# Reading a nanobody interface one edit at a time

How does a nanobody fit a surface that mixes charged and greasy side chains? On this target, a bacterial protein with a polymerase nucleotidyl transferase domain, the site combines helices bearing acids, bases and a leucine with a loop containing isoleucine, glycine and proline. All structures and binding outcomes here are computed, not measured.

Target sequence: MLYTSDTSRQIENIANLLADELNPERIILFGSYAWGVPAKDSDLDLLVIVPESDLKPTRRAIKAHRCLIGIPVAVDILVRTKAEVERAKTIPSSLIKKIVEKGKIIF

Starting nanobody: EVQLVESGGGLVQTGDSLRLSCAASGSLSGVDWMAWFRQAPGKQRELVARVKSSGSTFYADFAKVRFTISRDTAKQTVYLQMSSLRPEDTAVYYCAVLKGDPLYWGQGTQVTVSS

In silico complex, binder last:
Amino acid sequence: MLYTSDTSRQIENIANLLADELNPERIILFGSYAWGVPAKDSDLDLLVIVPESDLKPTRRAIKAHRCLIGIPVAVDILVRTKAEVERAKTIPSSLIKKIVEKGKIIF
Amino acid sequence: EVQLVESGGGLVQTGDSLRLSCAASGSLSGVDWMAWFRQAPGKQRELVARVKSSGSTFYADFAKVRFTISRDTAKQTVYLQMSSLRPEDTAVYYCAVLKGDPLYWGQGTQVTVSS
Repeated sequence: MLYTSDTSRQIENIANLLADELNPERIILFGSYAWGVPAKDSDLDLLVIVPESDLKPTRRAIKAHRCLIGIPVAVDILVRTKAEVERAKTIPSSLIKKIVEKGKIIF
Repeated sequence: EVQLVESGGGLVQTGDSLRLSCAASGSLSGVDWMAWFRQAPGKQRELVARVKSSGSTFYADFAKVRFTISRDTAKQTVYLQMSSLRPEDTAVYYCAVLKGDPLYWGQGTQVTVSS
């Protein structure tokens, strides 16, 4: 991966904030920061896997984004339950399957 | 509308302590959280510590042991007590308040830690 130590520290801070707020089982980095060469305006792409949730996925994402207000890194966050991830893994060409299989575990 | 003024920065030596203050003017009714961020030259701004209106706190890993965030509700002031300061703590420290939609920022206070 070719990004600065400042960016690495910010990714770590973001992961810790999300972990504190959402109590996930796992956070997985995907997209250009995991699989490619990020451009300077690339979003940080994260999958947050939680044990369960009473919220719909869009409301989970809103909650996740709110805990990162003030941090100057653009983030795209998917929040899924363990059950949703297991179901997605059975679907060929699933983005979630690709993320779980080829993404970088950061929490 | 909220205005924030930081103070307490300065030039200190490795191992020293400093207490930063952030005084808020305007109403903090309905505030979500107050926080300290910092930005070193050539680096991105990073969160140092946050306190929610509930009193719940969060610290970045580098701050967990050496820094303490606290607030005085009557004075509408948030503090950052910094101890065992190191050269890598050199930065402009910013106070931030989230109240509804707008995020309010102070002008910042410089902390410089020499070896």

Numbering is sequential along each chain, not by an antibody scheme. Each design edits the current lead, initially the starting nanobody, and is compared with it.

## 1. What does Asp32Pro + Leu103His do?

The binder's Asp32, in CDR1, forms a salt bridge with target Arg66, while its CDR3 Leu103 grazes target Ile69 and Gly70. Predicted binding falls sharply, and no reliable pose emerges. Proline removes a charge and constrains the backbone, and histidine adds polarity, so either could be responsible.

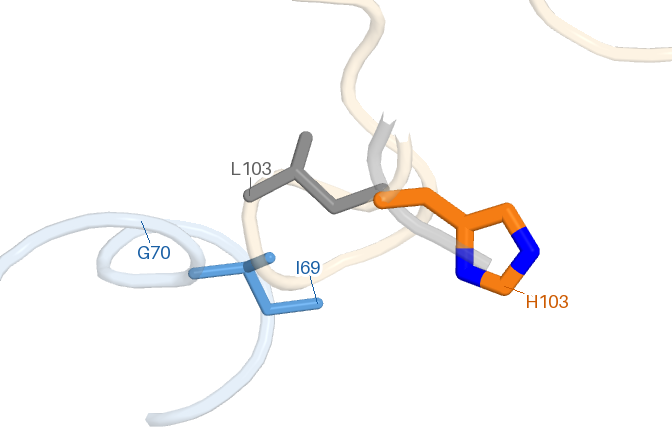
Leu103His overlaid on the earlier pose by target Ile69 and Gly70, with the old side chain gray, the new orange and target residues blue. Each close-up shows one of several predicted models, with close polar atoms joined by dashes; the text counts only contacts that most of the models share.

## 2. How does Arg50Trp fare?

Arg50, in the binder's CDR2, hydrogen-bonds to the backbone of target Cys67. The edit is predicted to be strongly deleterious. The model cannot place the binder with confidence, perhaps because the large, rigid indole does not fit.

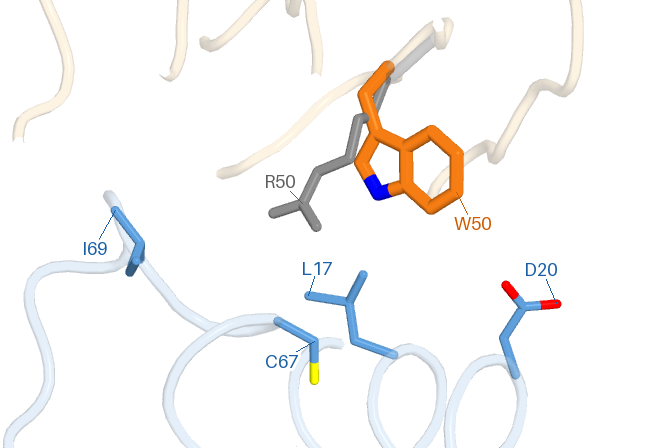
Arg50Trp overlaid on the earlier pose, with target Leu17, Asp20, Cys67 and Ile69.

## 3. What follows from Leu103Arg?

Leu103 only brushes the target's Ile69 and Gly70. Computed binding goes down. The binder adopts another pose, where Arg103 hydrogen-bonds to the backbones of target Glu25 and Phe107 but lies near the like-charged Arg26. A charge may be unwelcome beside the original nonpolar loop.

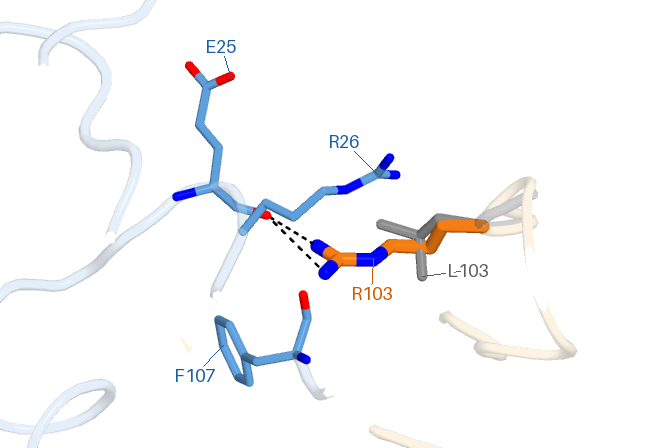
Leu103Arg with the old binder laid onto the new pose, beside target Glu25, Arg26 and Phe107.

## 4. What about Arg50Ser + Leu98Met?

Binder Arg50 bonds to the target's Cys67 backbone, and Leu98, in CDR3, rests against target Ile69. Predicted binding is greatly reduced, with no dependable pose. Serine may be too short and methionine too flexible, but their effects cannot be separated.

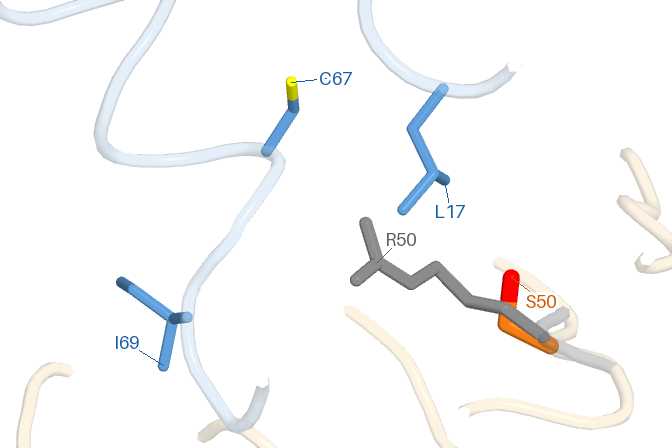
Arg50Ser overlaid on the earlier pose, with target Leu17, Cys67 and Ile69.

## 5. What does Phe58Val + Lys99Ala change?

The binder's CDR2 Phe58 lies against target Asn16, Leu17 and Asp20, while CDR3 Lys99 has no lasting partner. Predicted binding is improved, and this becomes the current lead.

Val58 keeps the same neighbors, and Ala99 stays out of contact. Binder Gln44 now hydrogen-bonds to target Gln10 and touches Pro72, and binder Lys52 gains a salt bridge to target Asp20. The smaller valine may let the binder settle closer, though neither edit is tested alone.

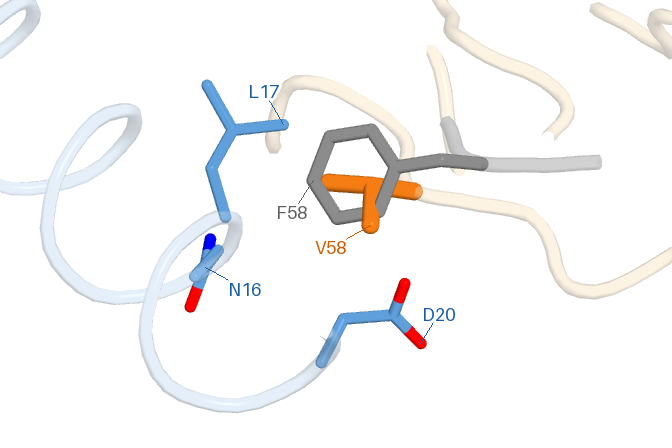
Phe58Val beside target Asn16, Leu17 and Asp20.

## 6. How does Lys52Arg + Val58His compare?

In the binder's CDR2, Lys52 pairs with target Asp20 and Glu21, and Val58 meets Asn16, Leu17 and Asp20. Computed binding goes down steeply, and the pose becomes uncertain. Both replacements are bulkier, so crowding at either is plausible.

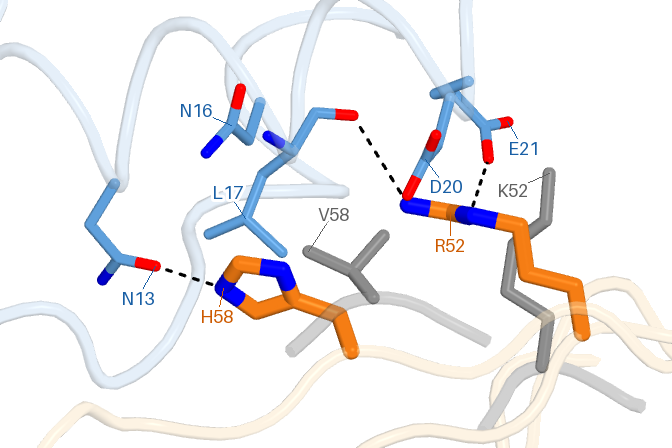
Lys52Arg + Val58His with target Asn13, Asn16, Leu17, Asp20 and Glu21.

## 7. What comes of Arg50Lys + Ser56Gly?

Binder Arg50 touches target Leu17 and bonds to the Cys67 backbone, while Ser56, also in CDR2, hydrogen-bonds to target Asp20. The pair is predicted to be highly deleterious, leaving no trustworthy pose. Losing serine's hydroxyl or arginine's guanidinium group could each contribute.

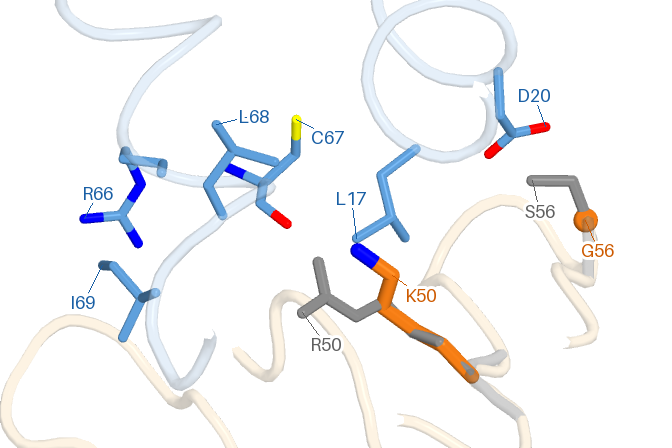
Arg50Lys + Ser56Gly overlaid on the earlier pose, with target Leu17, Asp20, Arg66, Cys67, Leu68 and Ile69.

## 8. What does Val58Arg do?

Binder Val58 sits against target Asn16, Leu17 and Asp20. Predicted binding drops markedly, and no convincing pose is found. Although target Asp20 offers an opposite charge, this spot probably lacks room for a long, charged side chain.

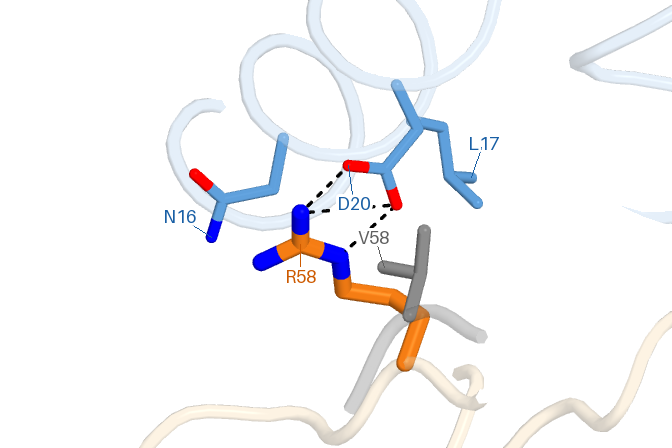
Val58Arg beside target Asn16, Leu17 and Asp20.

## 9. How does Leu103Ile fare?

In the current lead, binder Leu103 contacts target Ile69. The edit is predicted to be beneficial and is carried forward. Ile103 keeps that contact, while binder Arg50 loses its bond to the target's Cys67 backbone. The contacts do not explain the gain, though isoleucine's branching may fit better.

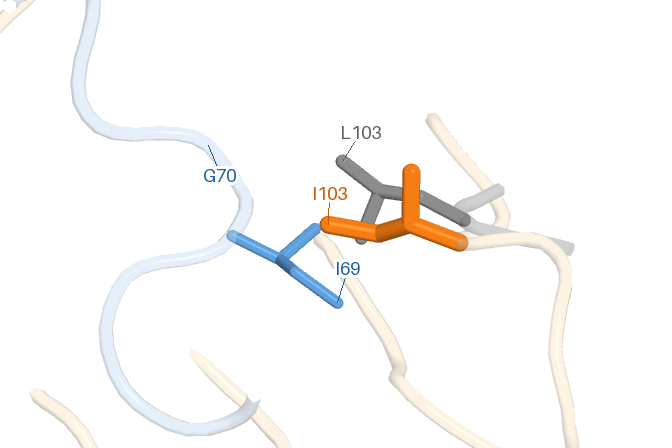
Leu103Ile beside target Ile69 and Gly70.

## 10. What follows from Asp32Glu + Pro102Asp?

Binder Asp32 pairs with target Arg66, and Pro102, in CDR3, makes no persistent contact. Computed binding goes up, giving a new lead.

Glu32 retains the salt bridge. Asp102 has no steady partner, but its neighbor Asp101 now also pairs with target Arg66. Glutamate's longer reach or a freer CDR3 backbone might allow this.

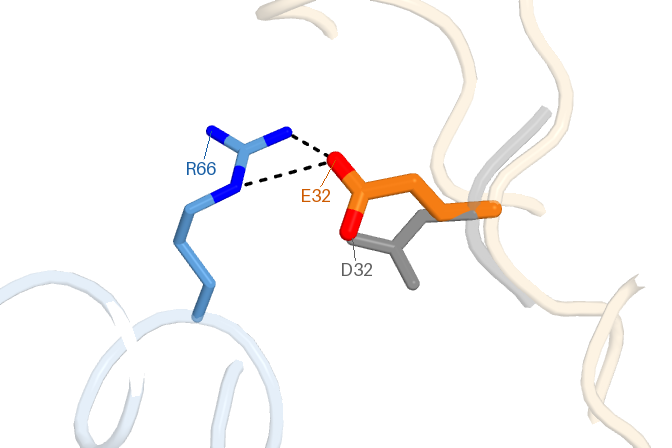
Asp32Glu beside target Arg66.

## 11. What about Ser56Tyr + Val58Ile?

Binder Ser56 hydrogen-bonds to target Asp20, and Val58 leans on Asn16, Leu17 and Asp20. Predicted binding is much reduced.

Both replacements keep those contacts, and Tyr56 also stacks against target Asp20. However, binder Gln44 loses target Gln10 and Pro72, and binder Arg50 trades Leu17 for the Cys67 backbone. Added bulk at either position may shift the whole binder.

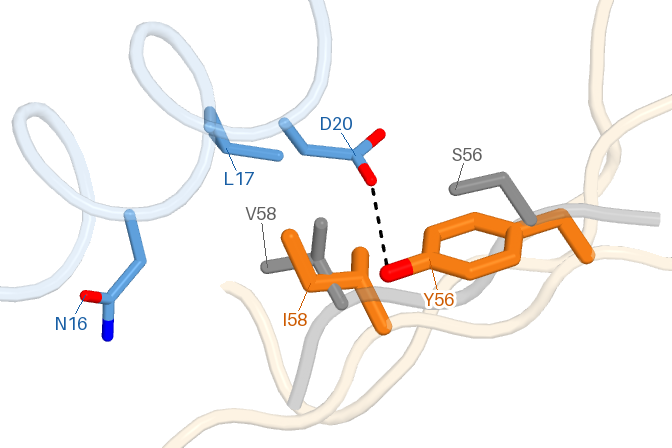
Ser56Tyr + Val58Ile with target Asn16, Leu17 and Asp20.

## 12. What does Arg50Lys do alone?

In the current lead, binder Arg50 touches target Leu17 and forms salt bridges with Asp20 and Glu21. Computed binding goes down.

Lys50 keeps Leu17 but bonds to the target's Cys67 backbone instead of the acids. Binder Ser56 loses its bond to target Asp20, while binder Asp61 gains one to Asn16. Keeping the charge is apparently not enough, so shape may matter.

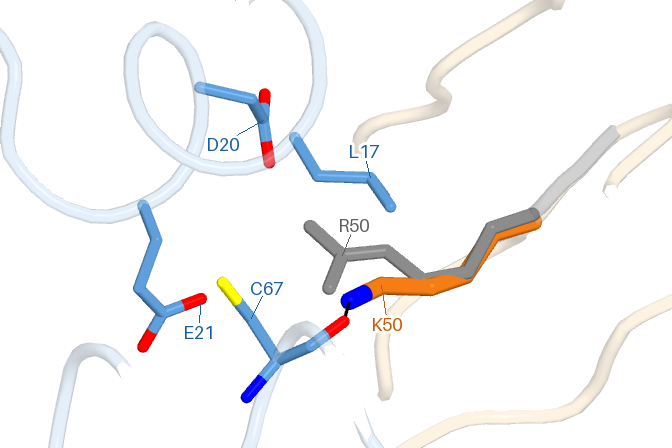
Arg50Lys with target Leu17, Asp20, Glu21 and Cys67.

## 13. How does Arg50Trp fare in this background?

Binder Arg50 again starts against target Leu17, Asp20 and Glu21. The edit is predicted to be severely deleterious, and the pose is unresolved. The same result in two backgrounds suggests that tryptophan is too large here.

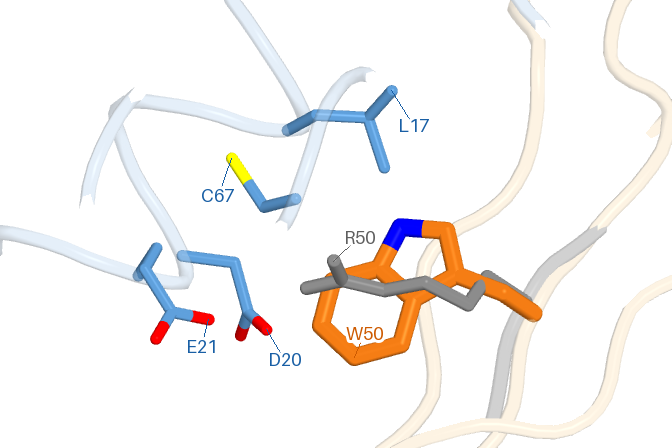
Arg50Trp overlaid on the earlier pose, with target Leu17, Asp20, Glu21 and Cys67.

## 14. What comes of Leu98Lys?

Binder Leu98 makes a hydrophobic contact with target Ile69. Predicted binding is sharply reduced, with no credible pose. Lysine would put a positive charge beside that greasy residue and near target Arg66, probably suiting neither.

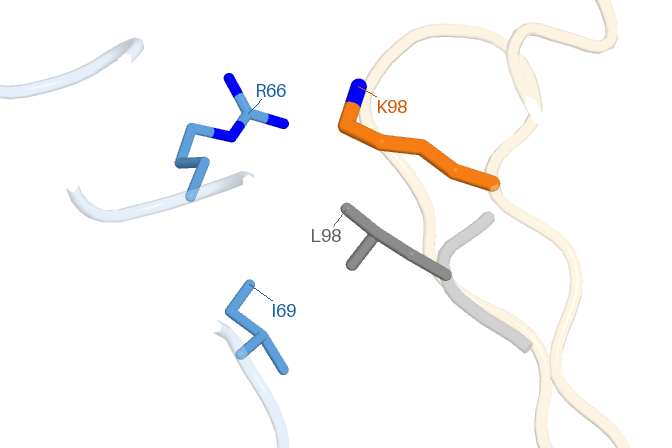
Leu98Lys beside target Arg66 and Ile69.

## 15. What does Val58Asp + Leu98Met change?

Binder Val58 meets target Asn16, Leu17 and Asp20, and Leu98 meets Ile69. Computed binding falls a long way, and the binder's placement is uncertain. Aspartate could repel target Asp20, but methionine may share the blame, since it is never tested alone.

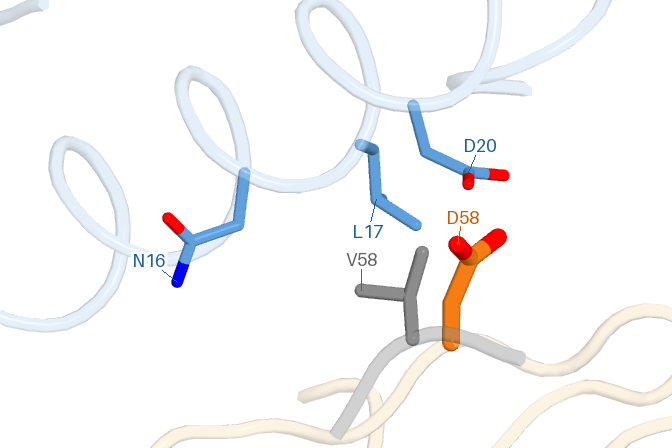
Val58Asp beside target Asn16, Leu17 and Asp20.

## 16. What does Arg50His do?

Binder Arg50 contacts target Leu17 and pairs with Asp20 and Glu21. Predicted binding is improved, and this design takes the lead.

His50 keeps the Leu17 contact without either salt bridge, so contacts alone do not explain the gain. A compact ring may fit better than flexible arginine or lysine, or bulky tryptophan, while binder Lys52 still pairs with both acids.

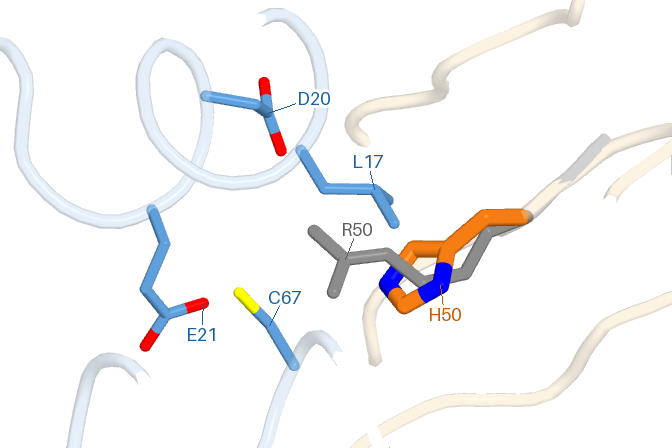
Arg50His with target Leu17, Asp20, Glu21 and Cys67.

## The resulting design

The best design overall carries Asp32Glu + Arg50His + Phe58Val + Lys99Ala + Pro102Asp + Leu103Ile. Its predicted binding is far better than the starting nanobody's, and its interface is modelled with confidence.

Final nanobody: EVQLVESGGGLVQTGDSLRLSCAASGSLSGVEWMAWFRQAPGKQRELVAHVKSSGSTVYADFAKVRFTISRDTAKQTVYLQMSSLRPEDTAVYYCAVLAGDDIYWGQGTQVTVSS

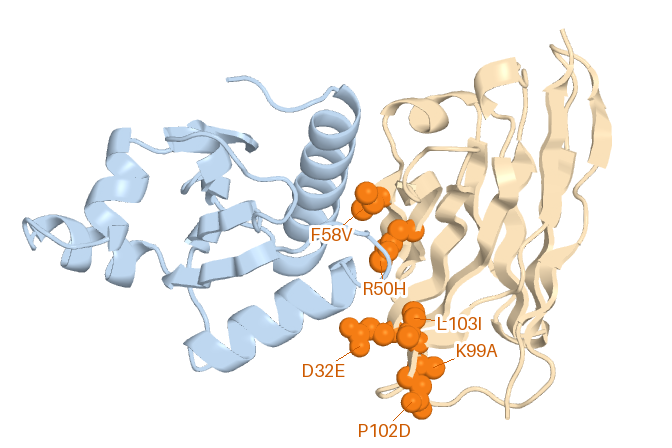
The final complex, with the target pale blue, the binder pale orange and side chains that differ from the start as orange spheres.

## What this target wants

At the target's Asn16, Leu17 and Asp20, the predictions favor modestly sized binder side chains: histidine at 50 and valine at 58. Beside them, binder Lys52 pairs with target Asp20 and Glu21, and Ser56 hydrogen-bonds to Asp20, though neither position is edited alone.

Around target Ile69, they favor nonpolar binder residues, Leu98 and Ile103, alongside the unedited Trp33. Target Arg66 is met by acids, the binder's Glu32 and Asp101.

The unedited framework also carries the modelled interface. Binder Phe37, Arg45 and Trp105 meet target Gly70, Gln44 touches Pro72, and Leu47 covers Asn13 and Leu17. Binder Lys43 and Glu46 pair with target Asp6 and Arg9, respectively.

The predictions argue against tryptophan or lysine at binder position 50, arginine at 58, and positive charge at 98 or 103. Enlarging 56 and 58 together is also disfavored, even though their local contacts survive.